Scientist: The target is a bacterial DUF4325 domain-containing protein: MKSKTIIIANDYTDTPAGRYKTDGSYSGERFREEFLYPALQDNDEVNVDLNGALGFGSSFLEEAFGGLIREKGMPLADIKGKLKIVSSRALYNKRIWSYLEKAQAEKSKVW

The starting minibinder is: QTEEEIDREIERAREMFDYLRNKIHSAGGSAENGFRALSEQERRLFFFFMELLDALFERRHRLRQ

The predicted pose of the binder on its target:
Amino acid sequence: MKSKTIIIANDYTDTPAGRYKTDGSYSGERFREEFLYPALQDNDEVNVDLNGALGFGSSFLEEAFGGLIREKGMPLADIKGKLKIVSSRALYNKRIWSYLEKAQAEKSKVW
Amino acid sequence: QTEEEIDREIERAREMFDYLRNKIHSAGGSAENGFRALSEQERRLFFFFMELLDALFERRHRLRQ
Repeated sequence: MKSKTIIIANDYTDTPAGRYKTDGSYSGERFREEFLYPALQDNDEVNVDLNGALGFGSSFLEEAFGGLIREKGMPLADIKGKLKIVSSRALYNKRIWSYLEKAQAEKSKVW
Repeated sequence: QTEEEIDREIERAREMFDYLRNKIHSAGGSAENGFRALSEQERRLFFFFMELLDALFERRHRLRQ
């Protein structure tokens, strides 16, 4: 099993903000494109550690994680098999999986 | 509310957020340590502006759909 840990506060930023790259330097889109998606493609397990960051907005989390399905086309089942969220705050874990479930549901309705 | 109006609100909120973020980082050490060095009012303002920016980005996103 090949495993990778991304500590957002250390590997990216301790003050994440924004949805798109045009919103700022440490957006959810940039995190997804430069860190999260490549790690998921290269590894059997990816641990994303949210601890140490001062907080996460819904735009950041939805773009970074929901965008795996919406923008990168990963099936939710594949993400569930690879992605682990490490957070001392349970609300972030719940929000991330809710965004992933919503993104998958919207994908299933596409015509 | 127009995208231009939202953009101006984002700019104002970002300036205050960046001021506080820079103050946190200038304390040295971890972000947690720098955050604890802020006054109670400054800590409240940091989360207020973080949440405001999040809401403004979401509002702008919805307009672009």

Colleague: All structures and binding effects here are model predictions, untested by experiment.

Scientist: What does Ala31→Ser + His61→Ala do to the binder?

Colleague: It is predicted to impair binding severely, so the starting design remains the current lead. Ala31 in helix 2 sits against the target's Asp14 and Leu54, while His61 in helix 3 hydrogen-bonds to target Tyr20. The variant cannot be placed reliably, and neither swap can be blamed alone.

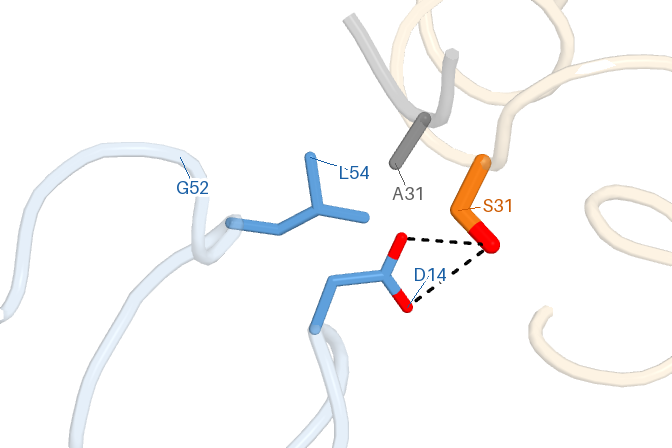
Ala31→Ser near target Asp14, Gly52 and Leu54, with the old side chain gray, the new one orange and target residues blue. Throughout, dashed lines are the polar contacts of just the one model drawn; only those that persist from model to model count as bonds in the text.

Scientist: And Arg14→Tyr, in helix 1?

Colleague: That comes out behind in the prediction. Both side chains hydrogen-bond to the backbone of target Asp23, so the contacts don't explain it. Arginine's positive charge may better suit that acidic neighbor.

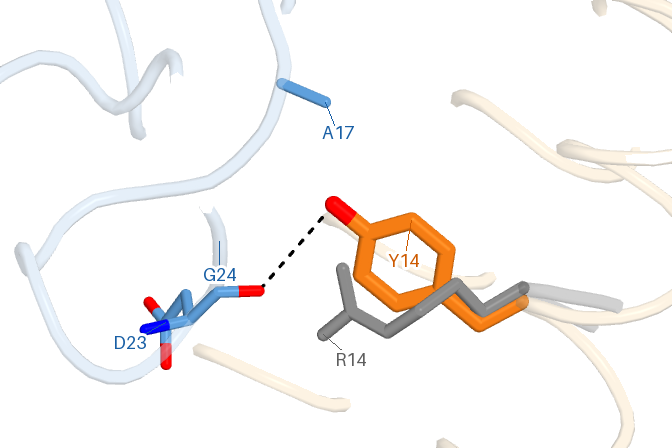
Arg14→Tyr beside target Ala17, Asp23 and Gly24.

Scientist: What about Asp54→Asn, in helix 3?

Colleague: The modelled interface deteriorates sharply. Aspartate hydrogen-bonds to target Ser58 and Ser59, including the Ser59 backbone, whereas asparagine only grazes Gly57 and Ser59. Since the two are similar in size, this site probably favors the charged carboxylate, with both oxygens accepting hydrogen bonds.

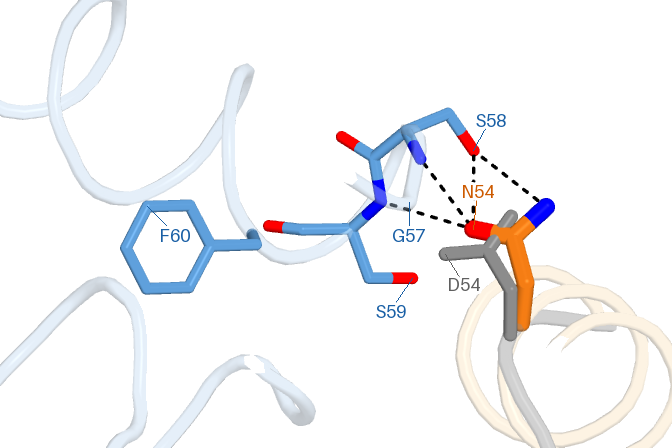
Asp54→Asn with target Gly57 through Phe60.

Scientist: How does Arg14→His + Asp54→Leu fare?

Colleague: It is far less likely to bind, by the model, and finds no dependable orientation. Leucine cannot make aspartate's hydrogen bonds to the target serines, a plausible cause, though the shorter histidine might also miss target Asp23.

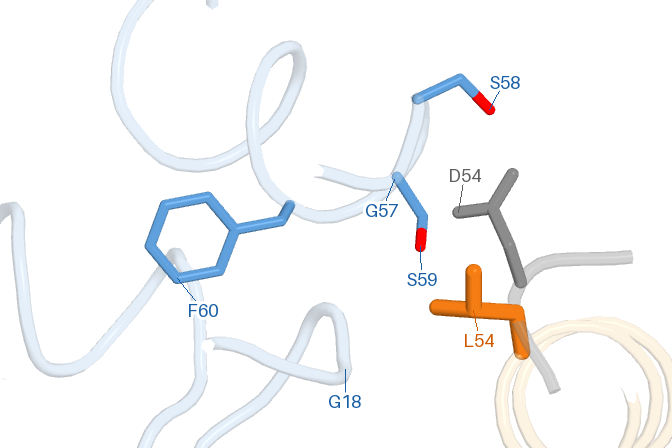
Asp54→Leu near target Gly18, Ser58 and Ser59.

Scientist: The next step is Phe17→Met + Phe47→Asp.

Colleague: The pair is predicted to impair binding. Phe17 in helix 1 brushes target Thr15, and Phe47 in helix 3 brushes target Leu54. Neither replacement holds a contact, and binder His25 stops resting against target Asp14. Even these peripheral rings may help support the interface.

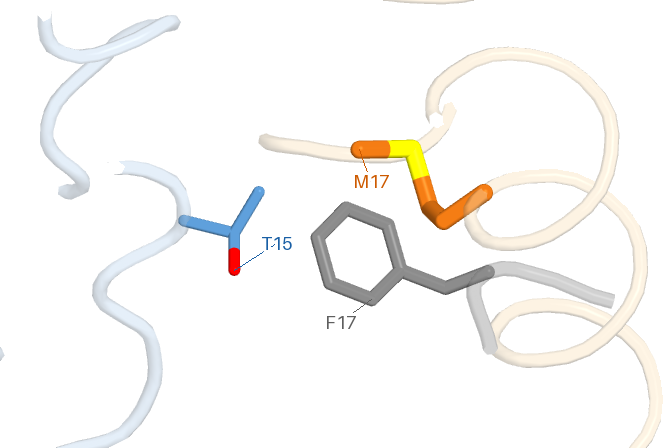
Phe17→Met beside target Thr15.

Scientist: What happens with Glu58→Ala?

Colleague: The modelled interface deteriorates. From helix 3, glutamate forms a salt bridge with target Arg19 and a hydrogen bond to target Ser59. Alanine, short and uncharged, merely skims that serine, so the missing polar bonds are the likely cost.

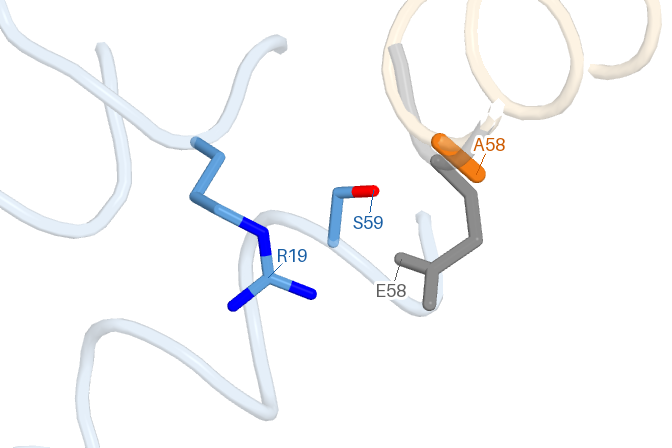
Glu58→Ala with target Arg19 and Ser59.

Scientist: And Asp54→Ser + His61→Asp?

Colleague: It falls far behind in the prediction. Ser54 still hydrogen-bonds to both target serines, and Asp61 keeps the bond to target Tyr20 while adding a salt bridge to Arg19. However, binder Glu58 loses its bonds to target Arg19 and Ser59. The new bridge may simply displace the old one, while position 54 gives up its charge.

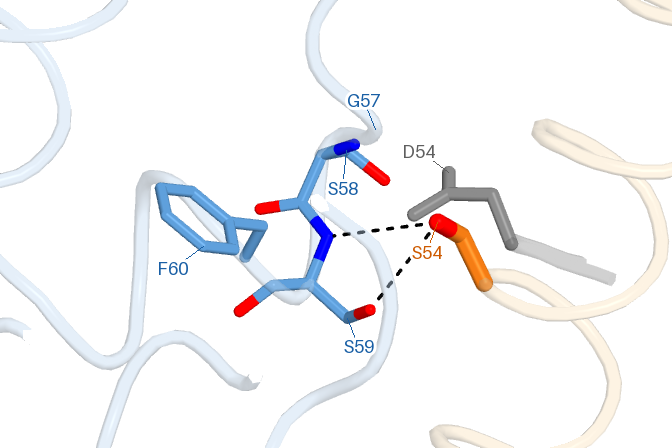
Asp54→Ser alongside target Gly57 through Phe60.

Scientist: What does Met50→Phe do, in helix 3?

Colleague: It is predicted to improve binding and becomes the current lead. Methionine lies against target Gly55, whereas phenylalanine reaches Phe56 and Gly57. A flat, rigid ring probably suits this loop, where glycines leave the backbone exposed. Elsewhere, binder Phe17 gains contact with target Ala17, while His61 loses its packing against target Tyr20.

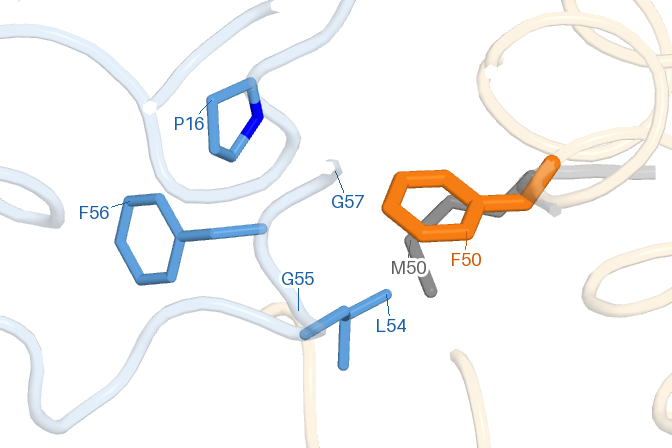
Met50→Phe with target Pro16 and Leu54 through Gly57.

Scientist: From there, Glu32→Arg + Asp54→Pro?

Colleague: By the model, binding is much less likely, and no reliable complex emerges. Glu32 in helix 2 hardly reaches the target, so I suspect the proline, which removes the carboxylate that holds the target serines and can distort helix 3. This step doesn't separate the swaps, though.

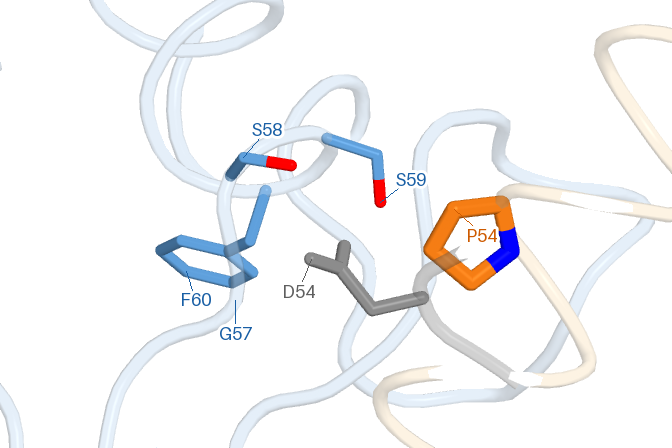
Asp54→Pro near target Gly57 through Phe60.

Scientist: How about Ala31→Ile + Glu32→Ala?

Colleague: This pair comes out behind in the prediction. Ile31 still touches target Asp14 and Leu54, but alanine's backbone hydrogen bond to Asp14 is gone, and Ala32 makes no lasting contact. The branched isoleucine may keep helix 2 from approaching as closely.

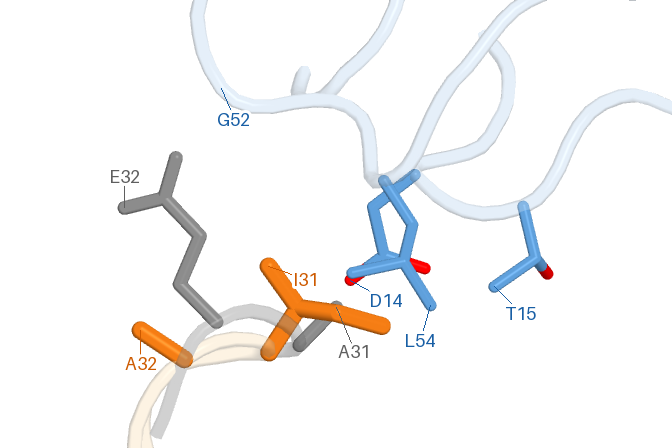
Ala31→Ile + Glu32→Ala with target Asp14, Thr15, Gly52 and Leu54.

Scientist: And Glu32→Asn + Phe50→Ser?

Colleague: The modelled interface deteriorates greatly. Asn32 gains a hydrogen bond to the backbone of target Gly52, but the small, polar Ser50 loses the ring's contacts with target Phe56 and Gly57. That loss probably outweighs the new bond.

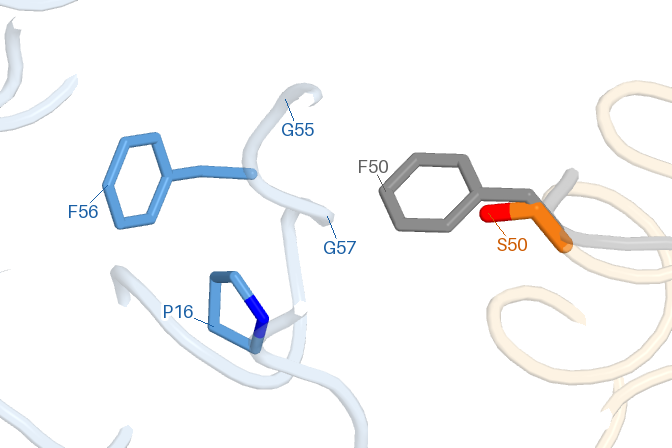
Phe50→Ser beside target Pro16 and Gly55 through Gly57.

Scientist: What comes of Arg21→Lys + Phe57→Gln?

Colleague: The design is more likely to bind, by the model, and both swaps join the current lead. Lys21 in helix 1 rests against target Thr15, as arginine does. In helix 3, Gln57 gives up phenylalanine's contacts with target Gly18 and Ser59, but stays against Asp23 and hydrogen-bonds to its backbone. An amide may suit this polar patch, although either swap could contribute.

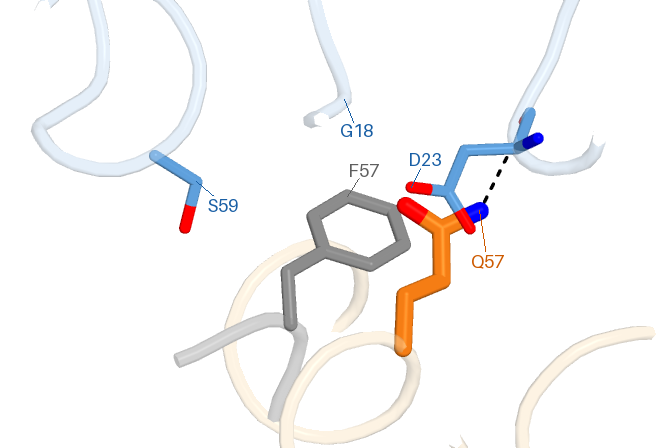
Phe57→Gln with target Gly18, Asp23 and Ser59.

Scientist: Then Phe47→Ile + Gln57→Leu?

Colleague: Together they are predicted to impair binding. Phe47 touches target Leu54 in the current lead, and isoleucine loses that contact. Leu57 remains against target Asp23, but its hydrocarbon side chain cannot hydrogen-bond. Either loss could matter.

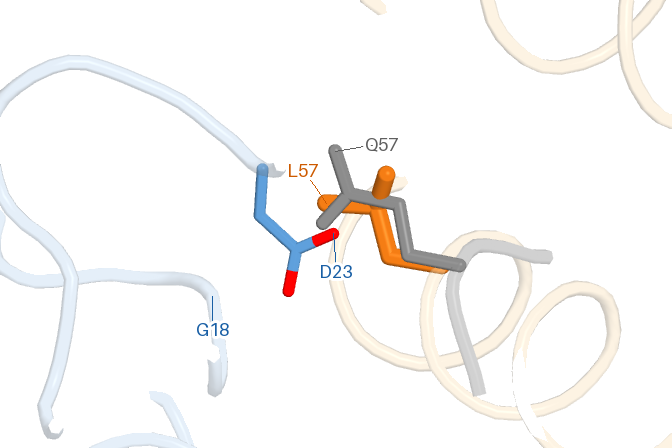
Gln57→Leu near target Gly18 and Asp23.

Scientist: What about Phe50→Leu?

Colleague: It lands far behind in the prediction. Leucine loses the packing against target Phe56 and Gly57 and only brushes Pro16, Ala17 and Gly55. Being hydrophobic is apparently not enough here without the ring's reach and flat face.

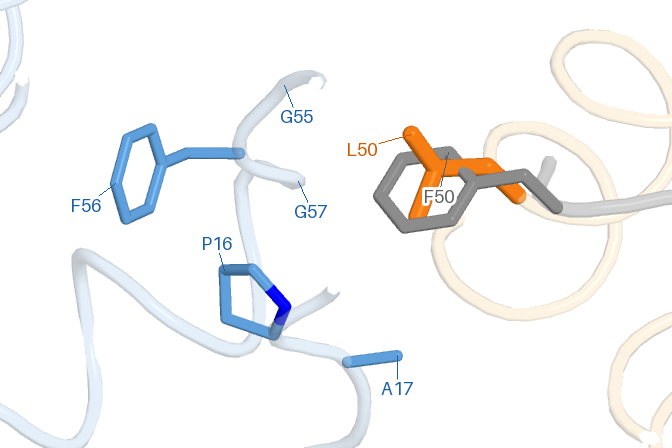
Phe50→Leu with target Pro16, Ala17 and Gly55 through Gly57.

Scientist: And Phe50→Trp + His61→Ile?

Colleague: The modelled interface deteriorates badly. Tryptophan contacts target Thr15, Pro16, Leu54 and Gly55 and hydrogen-bonds to the Pro16 backbone, but leaves Phe56 and Gly57. Ile61 keeps histidine's contact with target Tyr20 but loses its hydrogen bond to Asp23. Where the ring sits may matter more than how much it touches, though the isoleucine could also be responsible.

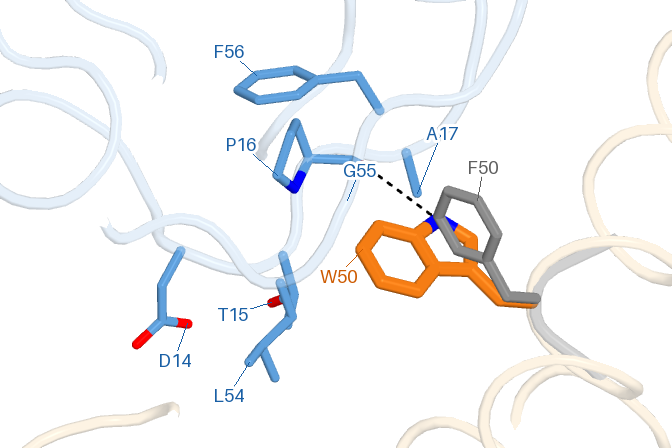
Phe50→Trp among target Asp14 through Ala17 and Leu54 through Phe56.

Scientist: How does Ala55→Arg + His61→Asn do?

Colleague: It comes out ahead in the prediction and becomes the current lead. Position 55 in helix 3 has no stable target contact before or after, and Asn61, like histidine, touches target Tyr20 and hydrogen-bonds to Asp23. The local contacts therefore don't explain the gain. It may be indirect, since target Thr15 gains packing from binder Phe17 and Phe50 and a hydrogen bond from Lys21, although binder His25 and Phe47 lose some packing.

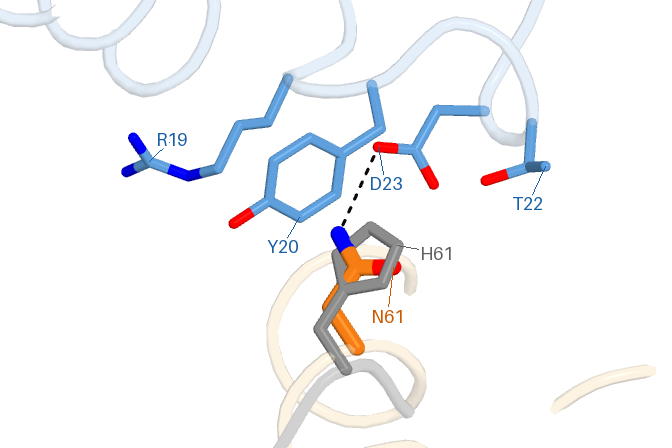
His61→Asn with target Arg19, Tyr20, Thr22 and Asp23.

Scientist: Which design is best overall?

Colleague: That one, which is far more likely to bind than the start, by the model, and has a confidently predicted interface. It carries Arg21→Lys + Met50→Phe + Ala55→Arg + Phe57→Gln + His61→Asn, and reads: QTEEEIDREIERAREMFDYLKNKIHSAGGSAENGFRALSEQERRLFFFFFELLDRLQERRNRLRQ

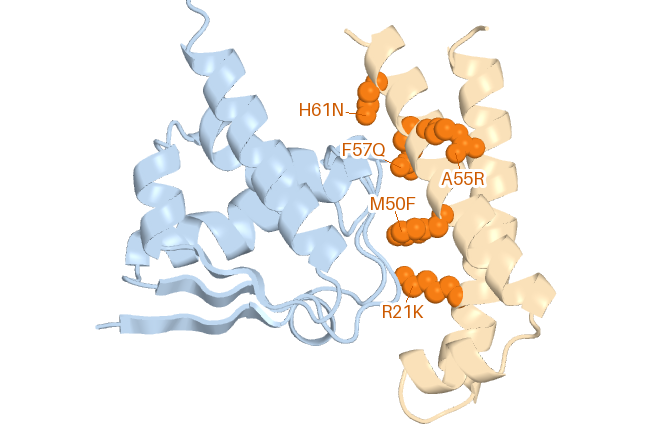
The final complex, with the target pale blue, the binder pale orange and side chains that differ from the start as orange spheres.

Scientist: So what does this target want from a binder?

Colleague: The predictions most clearly favor two anchors on helix 3: phenylalanine at 50, against the target's Gly55 to Gly57 loop, and aspartate at 54, bonding to target Ser59. Single swaps also support glutamate at 58 for target Arg19 and arginine at 14 for the backbone of target Asp23.

Around them, the binder's hydrophobic Ile24, Ala31, Phe35 and Phe46 enclose target Leu54, while Phe17 and Lys21 meet target Thr15 and His25 bonds to target Asp14. The binder's polar Gln57, Arg60 and Asn61 engage target Asp23, though the evidence for the two amides comes only from paired swaps.

The predictions argue against replacing binder Asp54, removing the acid at 58, or trading Phe50 for an aliphatic side chain. More tentatively, they disfavor serine or tryptophan at 50, extra bulk at 31, and losing the rings at 17 and 47.